Scientist: The target is bis(5'-nucleosyl)-tetraphosphatase [asymmetrical], with this sequence: MLRKKTIGLIIFKKQGPAIRYLLLHHGGDYWNFPKGRPEAGEAERETALRELREETGIGEVKVIDGFLDGYDYDFDTKIENGEKQQINKTAIFFLGEVGETAVEVSHEHLDFGWFDYETALKRLFYQNGRDLLKRVHKFIVAGQEIVL

The starting antibody Fv, numbered sequentially along each chain, is: VH: EVQLQESGPSLVKPSQTLSLTCSVTGDSYRFRQLSWIRKFPGNKLEYMGYIFSNGITHYHPSLKSRISITRDTSKNQHYLQLSSVTTEDTATYYCANEDGEYWGEGTLVTVSA VL: DIVLTQSPATLSVTPGDSVSLSCRASQSVSTDLHWYQQKSHESPRLLIKYATTLQSGIPSRFSGSGSGTDFTLSINSVETEDFGMYFCQQVLYLPLTFGGGTKLEIK

Here is the predicted structure of the unmutated complex.
């Protein structure tokens, strides 16, 4: 079974007490976090930052220490003349905070959006992405409580 | 500082179930994937399988009918169960993260009558 | 399953020698190959990720090269603490597999 790894950044910004998450619109109802495959010689963080810049134009991000999470899943794909191959995919994400920044989506994406937590949960296409966002939000909120 | 530690019985009888625990301390959020690896006498390493933080597991095909890897996220503990053991399951058992950056100290399990 | 063949099985050298350890895969694993050192009574230690990426805290005398089916771990000027077992691991295909190891020992 071929294993594929993608690496990305979950991007948030603070607007007063509100937290907004960046999602990219791939097509149809498919919204997800910025991510892509590592290139030769890249550390995981380098891949995440490069994919963010390529997909969104964002170059200034504070990568949050203490967070690295993701999900693993299997799916079937067609590779030749309708033949199916089962793929195991692992997606891992750093967490990044940005200030006010422009977003310029690549030609591979239809649009982008900054969504509050509840709206981002509804926009995320796959359950494993929604479950990941729940853990991210809990992590961010717990860090705010410690700042007292 | 991240630490992994295997625990469980060092002697198991044939046909019983081998049960081990991996306890993770320190930056537990770094263990999005936890793997079990064993080293046989003669220095042969075998990757037994893993559990990912979303509960998905993958097992070595030769072990698939006998192995279970589970996780208790509230305790930062991961568990290996290997049923119907034989003397050929005698090995040092390790837990490790996906990238192999962190390994437990290993625990020798002997399967003997 | 992907078979990794390490050669030589044993390599005897004097401190100060430079050495190369070979790992050959039964089919292409791209650059998805890791190298580990394991000394007696210790756990494996990650040296190199993805064929060439030296890990933090590993001496610069270690380096990795190769892609596809042929991979090399090089140690420039072996030191006494370098003696032990060396394993390669492929991470492109499930199940993940290890090589049989190379023992690096003092001559």
């Amino acid at each position: 079974m071929l294993r594929k790894k993608t690496i990305g950044l979950i991007i948030f910004k603070k607007q007063g007490p509100a937290i907004r998450y960046l999602l990219l619109h791939h097509g149809g109802d498919y919204w997800n976090f910025p991510k892509g495959r590592p290139e030769a010689g890249e550390a995981e963080r380098e891949t995440a930052l490069r994919e963010l810049r390529e997909e969104t134009g964002i170059g200034e991000v504070k990568v949050i220490d203490g967070f690295l999470d993701g999900y693993d899943y299997d799916f079937d794909t067609k590779i030749e003349n309708g033949e199916k191959q089962q793929i195991n995919k692992t997606a891992i994400f750093f967490l990044g905070e940005v200030g006010e920044t422009a977003v310029e989506v690549s030609h591979e994406h239809l649009d982008f959006g900054w969504f509050d937590y509840e709206t981002a949960l509804k926009r995320l296409f796959y359950q494993n992405g929604r479950d990941l966002l729940k853990r991210v939000h809990k992590f961010i909120v717990a860090g705010q409580e410690i700042v007292l | 500082e991240v630490q992994l530690q295997e625990s469980g019985p060092s002697l198991v009888k044939p046909s019983q179930t081998l049960s081990l625990t991996c306890s993770v301390t320190g930056d537990s959020y770094r263990f999005r994937q936890l793997s079990w690896i064993r080293k046989f006498p003669g220095n042969k390493l075998e990757y037994m399988g893993y559990i990912f933080s979303n509960g998905i597991t993958h097992y070595h095909p030769s072990l698939k009918s006998r192995i279970s890897i589970t996780r208790d996220t509230s305790k930062n503990q991961h568990y290996l169960q290997l049923s119907s053991v034989t003397t050929e399951d005698t090995a040092t058992y390790y837990c490790a993260n996906e990238d192999g950056e962190y390994w437990g100290e290993g625990t020798l399990v002997t399967v003997s009558a | 399953d992907i078979v990794l063949t390490q050669s030589p099985a044993t390599l005897s050298v004097t401190p100060g020698d430079s050495v190369s350890l070979s790992c050959r895969a039964s089919q292409s694993v791209s650059t998805d190959l890791h190298w580990y050192q394991q000394k007696s009574h210790e756990s494996p230690r990650l040296l190199i990720k993805y064929a060439t990426t030296l890990q933090s805290g590993i001496p610069s005398r270690f380096s990795g090269s190769g892609s596809g089916t042929d991979f090399t771990l090089s140690i420039n000027s072996v030191e006494t603490e370098d003696f032990g077992m060396y394993f390669c691991q492929q991470v492109l295909y499930l199940p993940l597999t290890f090589g049989g190891g190379t023992k690096l020992e003092i001559k």

Colleague: Every structure and outcome here is a prediction model's view of the interface, and none is a laboratory measurement.

Scientist: The first round is heavy Ser53→Leu/Asn54→Thr, in CDR-H2. What happens?

Colleague: Predicted affinity rises sharply, and this becomes the template, the design that further edits build on. Heavy Ser53 hydrogen-bonds to target Asp69, whereas leucine packs against it. Heavy Asn54 bonds to the backbone of target Asp72, while threonine only grazes Asp69, Gly70 and Arg135. Some neighboring contacts go, but heavy Phe52 now reaches target Ile92 and heavy His58 bonds to target Asp72. The loop may sit better against the target's strand, though neither edit can take the credit alone.

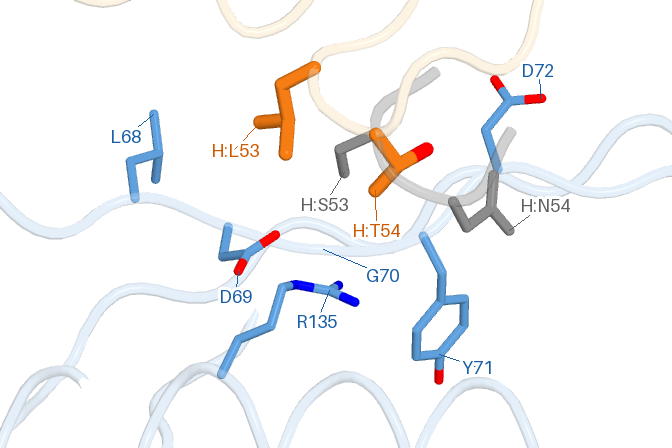
Heavy Ser53→Leu/Asn54→Thr beside target Asp69, Gly70, Asp72 and Arg135, with old side chains in gray, new ones in orange and target residues in blue. The close-ups each come from a single predicted structure, whose polar contacts are dashed; the text counts only contacts that most of the models share.

Scientist: What about heavy Tyr50→Glu, in the same loop?

Colleague: It ranks far worse, and the template stays. The tyrosine lies against target Asp72 and hydrogen-bonds to both Asp72 and Asn88. With glutamate, the model cannot place the antibody reliably, so there are no new contacts to read. Removing the ring and putting a negative charge beside an aspartate is a plausible cause.

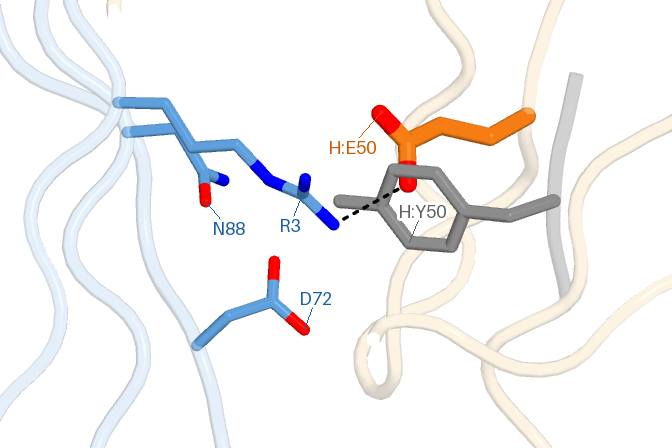
Heavy Tyr50→Glu with target Arg3, Asp72 and Asn88.

Scientist: And light Val91→Gln/Leu96→Gln, in CDR-L3?

Colleague: The pair comes out behind in the prediction and is dropped. Light Val91 makes a backbone hydrogen bond to target Arg3, and light Leu96 packs against that arginine. Both glutamines merely brush it, and a hydrogen bond regained between heavy Gln33 and Arg3 does not compensate. Compact, nonpolar side chains may hold the arginine better than flexible polar ones.

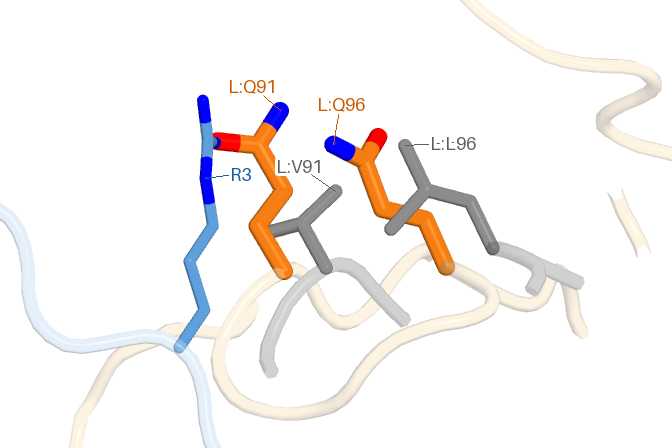
Light Val91→Gln/Leu96→Gln around target Arg3.

Scientist: How does heavy His58→Asn/light Leu92→Glu fare?

Colleague: It is predicted to be severely damaging, so neither edit is kept. In the template, heavy His58 of CDR-H2 hydrogen-bonds to target Asp72, Asp74 and Asn88. Light Leu92 of CDR-L3 rests on target Leu2 and pairs backbone to backbone with Arg3. The edited design has no trustworthy pose. Asparagine may be too short for the histidine's partners, and glutamate is a poor match for a leucine surface, but their effects cannot be separated.

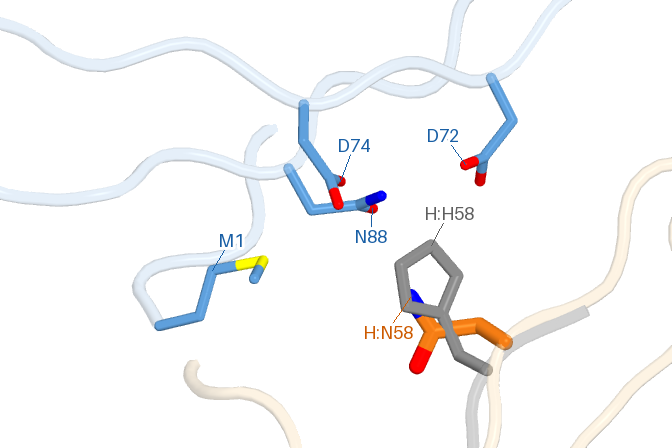
Heavy His58→Asn with target Met1, Asp72, Asp74 and Asn88.

Scientist: What comes of heavy Arg30→Tyr/Phe52→Tyr?

Colleague: Predicted affinity falls steeply, and the template is unchanged. Heavy Arg30, in CDR-H1, hardly touches target Gly66, and its replacement finds no stable partner. Heavy Phe52 spreads across target Gly70, Tyr71, Asp72, Thr90 and Ile92, but tyrosine keeps only Thr90 and Ile92. The hydrogen bonds from heavy Tyr50 to target Asp72 and heavy His58 to target Asp74 also go. The added hydroxyl may not fit, although the edit at heavy 30 could contribute.

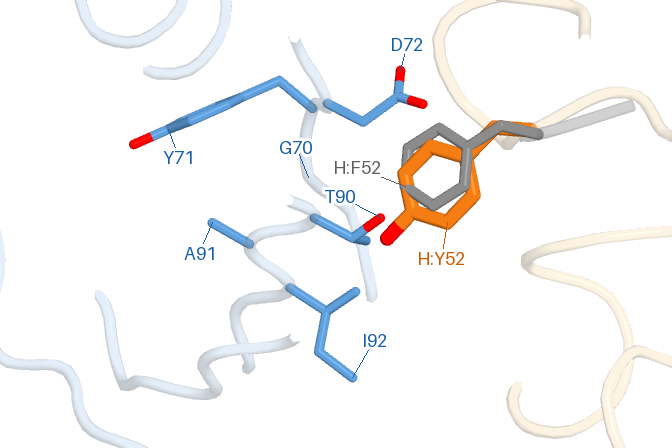
Heavy Phe52→Tyr with target Gly70, Tyr71, Asp72, Thr90 and Ile92.

Scientist: Next is heavy Arg32→His/Phe52→Ser.

Colleague: That is computed to be strongly unfavorable and is set aside. Heavy Arg32, in CDR-H1, forms a salt bridge with target Glu44 and packs on Ile92, while histidine holds no lasting contact. Serine at heavy 52 trades the ring's broad packing for a hydrogen bond to target Asp72. Heavy Leu53 and Thr54 pick up contacts along that strand, but heavy Tyr50 and His58 lose their bonds to Asp72. Either substitution, or both, could be responsible.

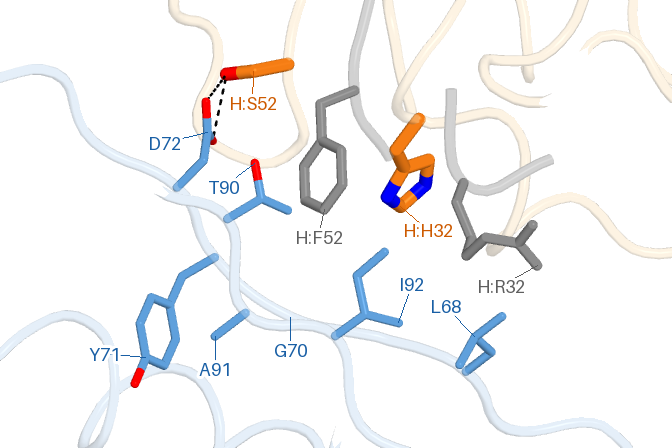
Heavy Arg32→His/Phe52→Ser with target Leu68, Gly70, Tyr71, Asp72, Thr90 and Ile92.

Scientist: What does heavy Gln33→Lys do, in CDR-H1?

Colleague: It ranks better and becomes the template. The glutamine only skims target Arg3. Lysine forms a salt bridge with target Asp72, and both packs against and hydrogen-bonds to Thr90. Its positive charge also lies near target Arg3, but the new interactions appear to outweigh that repulsion.

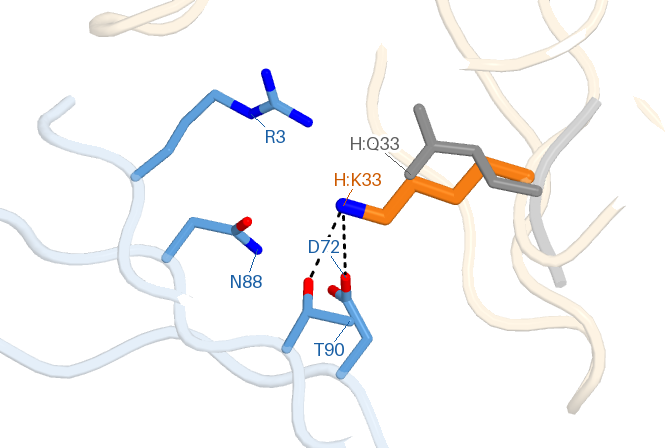
Heavy Gln33→Lys among target Arg3, Asp72, Asn88 and Thr90.

Scientist: And heavy Leu53→Ser, restoring the starting residue?

Colleague: The reversal comes out behind in the prediction, so leucine stays. Its packing on target Asp69 disappears, and the antibody adopts a different pose in which serine makes glancing contact with target Arg3, Asp72 and Thr90. Leucine may help settle the pose in this template, but with the antibody repositioned, the loss is hard to assign to one contact.

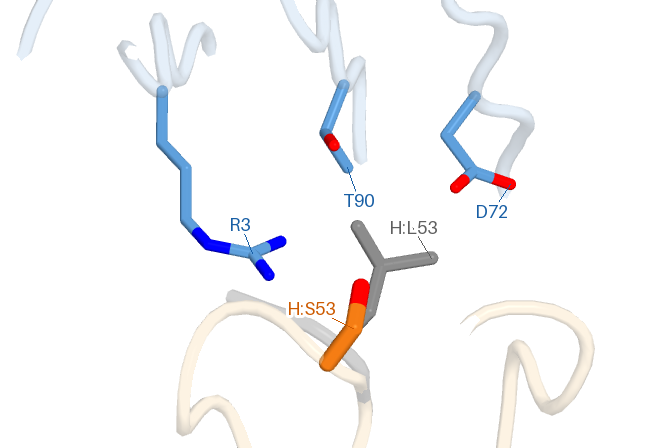
Heavy Leu53→Ser with target Arg3, Asp72 and Thr90, the old binder laid onto the new pose.

Scientist: How about heavy Arg32→Tyr?

Colleague: This is predicted to be advantageous, and it joins the template. Arginine packs on target Glu44, Leu68 and Ile92 and forms a salt bridge with Glu44. Tyrosine keeps the Leu68 and Ile92 packing and hydrogen-bonds to both target Lys5 and Glu44. Heavy Tyr29 also settles onto target Leu68, although heavy Asp99 now lies near the like charge of Glu44. A neutral hydroxyl can serve a positive and a negative partner, which probably suits this mixed patch.

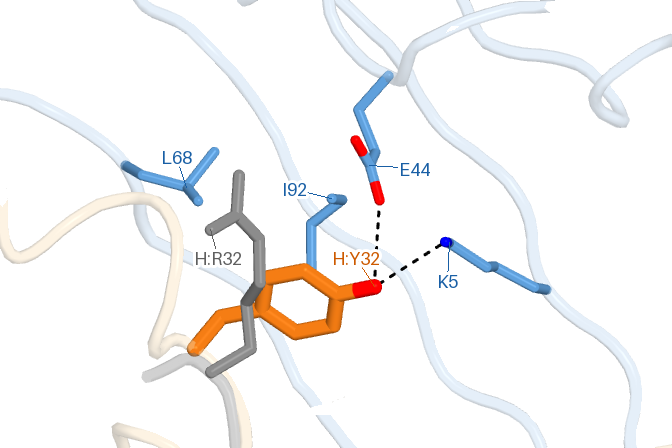
Heavy Arg32→Tyr with target Lys5, Glu44, Leu68 and Ile92.

Scientist: Does light Leu96→Ile change anything?

Colleague: It is predicted to be tolerated, with no real gain, so the template keeps leucine. Both side chains pack against target Arg3. They share size and nonpolar character, and the different branching seems to matter little.

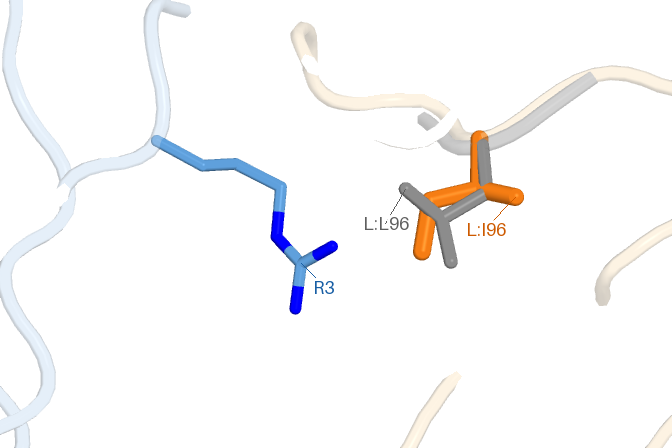
Light Leu96→Ile next to target Arg3.

Scientist: What follows from heavy Asp99→Arg, in CDR-H3?

Colleague: Predicted affinity falls, and aspartate is retained. Arginine replaces the like-charge approach to target Glu44 with packing and a salt bridge, which looks attractive locally. However, heavy Tyr29 leaves target Leu68, and heavy His58 loses its hydrogen bond to target Asn88. The longer side chain may shift the fit elsewhere, so a new salt bridge need not improve the whole interface.

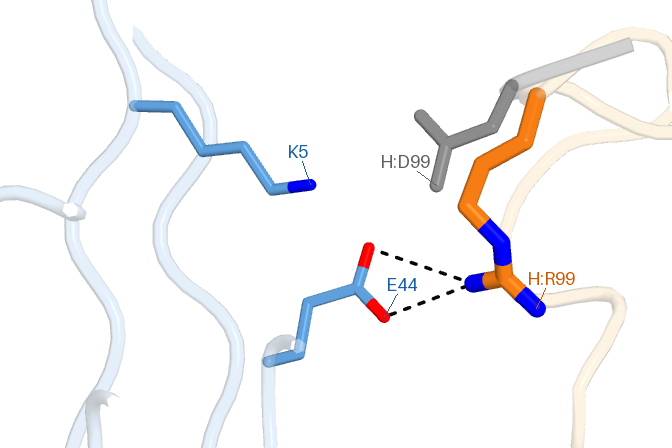
Heavy Asp99→Arg with target Lys5 and Glu44.

Scientist: What about heavy Leu53→Ser on the template that now carries heavy Tyr32?

Colleague: Here it ranks about the same, and the template stands. Serine hydrogen-bonds to target Asp69 where leucine packs against it. Heavy Tyr29 gains packing on target Gly66 and Phe67, and heavy Glu98 gains a salt bridge with target Lys5, while heavy Lys33 stops packing on target Thr90. Leucine's advantage evidently depends on context, perhaps because heavy Tyr32 now helps steady the pose.

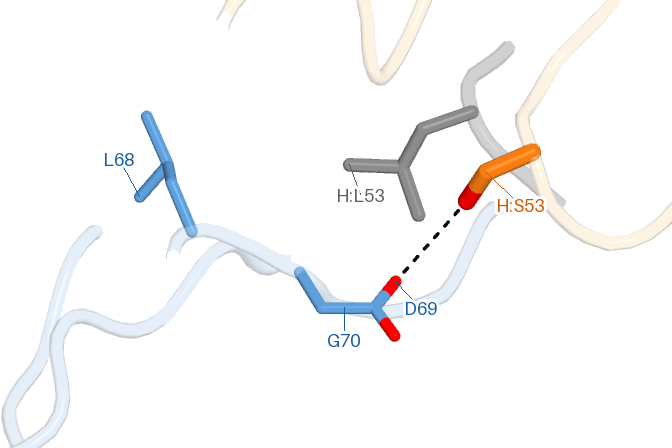
Heavy Leu53→Ser beside target Leu68, Asp69 and Gly70.

Scientist: And light Thr53→Ser, in CDR-L2?

Colleague: The prediction is essentially level, and threonine remains. Either residue just grazes Gly41, in a target loop, so removing a methyl group at this edge probably has little to disturb.

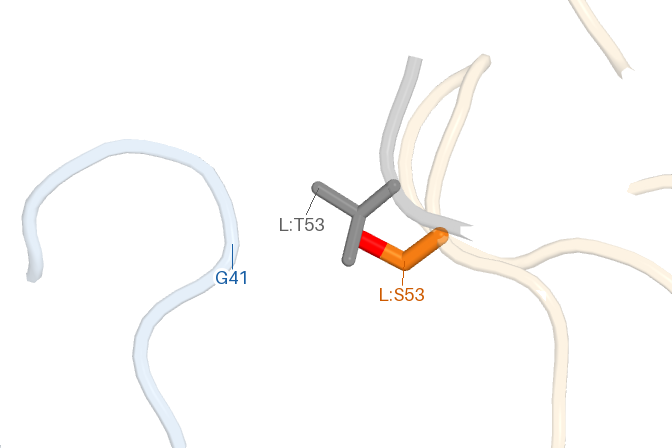
Light Thr53→Ser near target Gly41.

Scientist: Where does heavy Phe52→Ile land?

Colleague: Far behind in the prediction, so phenylalanine stays. Of the ring's contacts with target Gly70, Tyr71, Asp72, Thr90 and Ile92, isoleucine keeps only Asp72. Heavy Tyr32 picks up target Gly70, Thr90 and the Tyr71 backbone but loses its bond to Lys5, and heavy Tyr29 comes off target Leu68. This edit isolates heavy 52 and suggests that being hydrophobic is not enough. A flat ring without a hydroxyl seems to fit best, consistent with the rounds containing tyrosine and serine there.

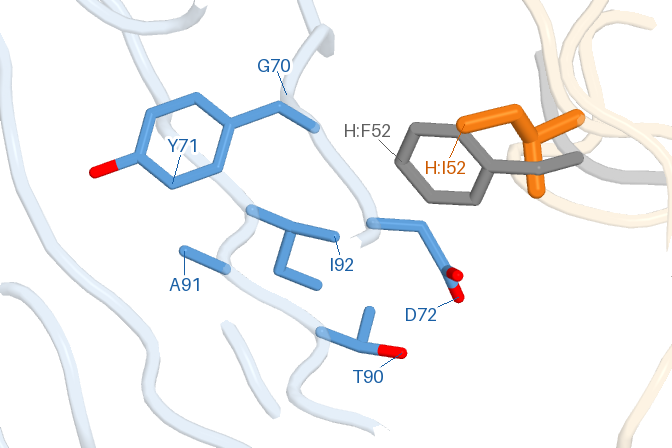
Heavy Phe52→Ile with target Gly70, Tyr71, Asp72, Thr90 and Ile92.

Scientist: What is the effect of light Ser30→Tyr, in CDR-L1?

Colleague: Predicted affinity is about unchanged, and the edit is not carried forward. Neither serine nor tyrosine makes a steady contact with the target, so the extra aromatic surface apparently goes unused.

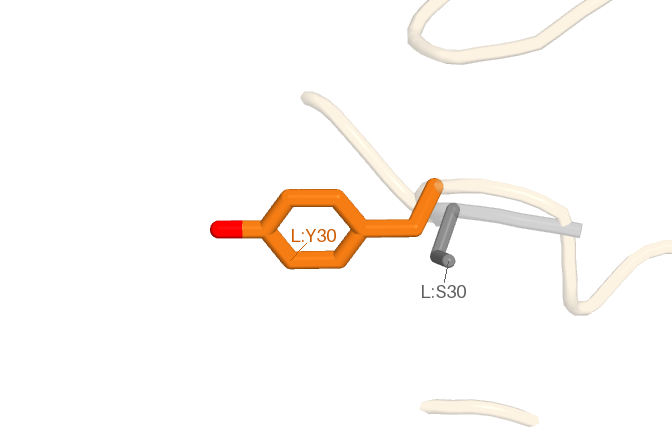
Light Ser30→Tyr, with no target residue close enough to be drawn.

Scientist: And heavy Leu53→Tyr?

Colleague: It is computed to be unfavorable, and leucine is kept. Tyrosine packs on target Asp69 just as leucine does, and heavy Tyr29 adds a contact with target Gly66. The contacts don't explain the decline, though the ring may be too bulky for a spot that accepts leucine or serine in this template.

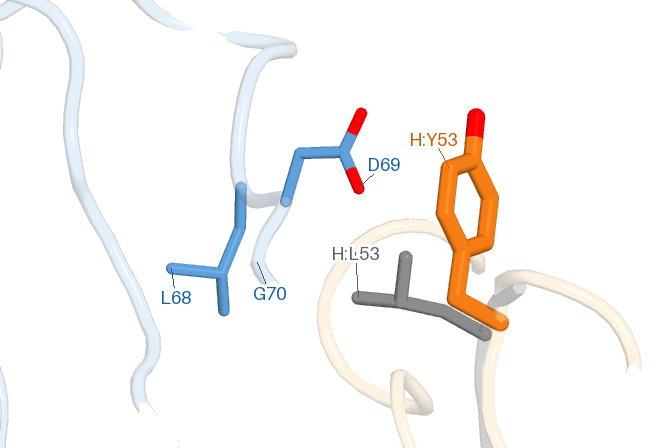
Heavy Leu53→Tyr beside target Leu68, Asp69 and Gly70.

Scientist: Which design is best overall?

Colleague: The one carrying heavy Arg32→Tyr/Gln33→Lys/Ser53→Leu/Asn54→Thr, with the light chain unchanged. It ranks far better than the start, and its predicted interface is confident. Its sequence is: VH: EVQLQESGPSLVKPSQTLSLTCSVTGDSYRFYKLSWIRKFPGNKLEYMGYIFLTGITHYHPSLKSRISITRDTSKNQHYLQLSSVTTEDTATYYCANEDGEYWGEGTLVTVSA VL: DIVLTQSPATLSVTPGDSVSLSCRASQSVSTDLHWYQQKSHESPRLLIKYATTLQSGIPSRFSGSGSGTDFTLSINSVETEDFGMYFCQQVLYLPLTFGGGTKLEIK

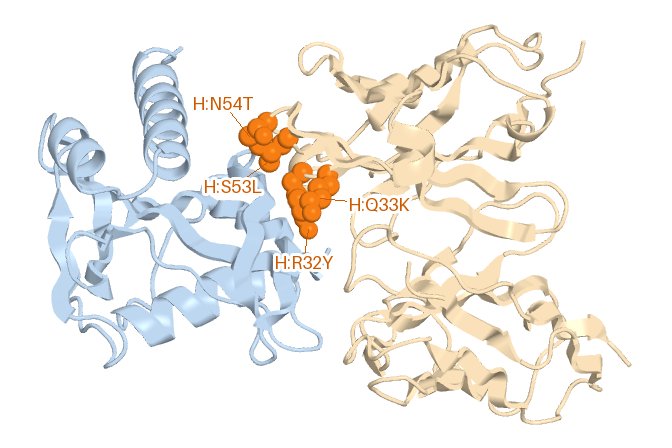
The whole final complex, with the target in pale blue, the binder in pale orange and side chains that differ from the start as orange spheres.

Scientist: So what does this target want from a binder?

Colleague: The predictions favor phenylalanine at heavy 52, lying across the target's strands at Gly70 to Asp72, Thr90 and Ile92. Around it they favor hydrogen-bonding partners for target Asp72, Asp74 and Asn88, supplied by heavy Tyr50 and His58, and a lysine at heavy 33 that reaches Asp72 and Thr90. Heavy 32 does best with tyrosine, which packs on target Leu68 and Ile92 while linking Lys5 and Glu44. Leucine and threonine at heavy 53 and 54 are favored as a pair, though serine can match that leucine once heavy Tyr32 is present.

At the target's N-terminus, the modelled interface relies on backbone hydrogen bonds and nonpolar packing from light Val91, Leu92 and Leu94, with leucine or isoleucine at light 96 against target Arg3 and heavy Glu98 pairing with its charge. The edits at light 30 and 53 offer no predicted gain. The predictions argue against replacing heavy Phe52, and against glutamate at heavy 50, tyrosine at heavy 53, arginine at heavy 99, glutamines together at light 91 and 96, and heavy Asn58 combined with light Glu92.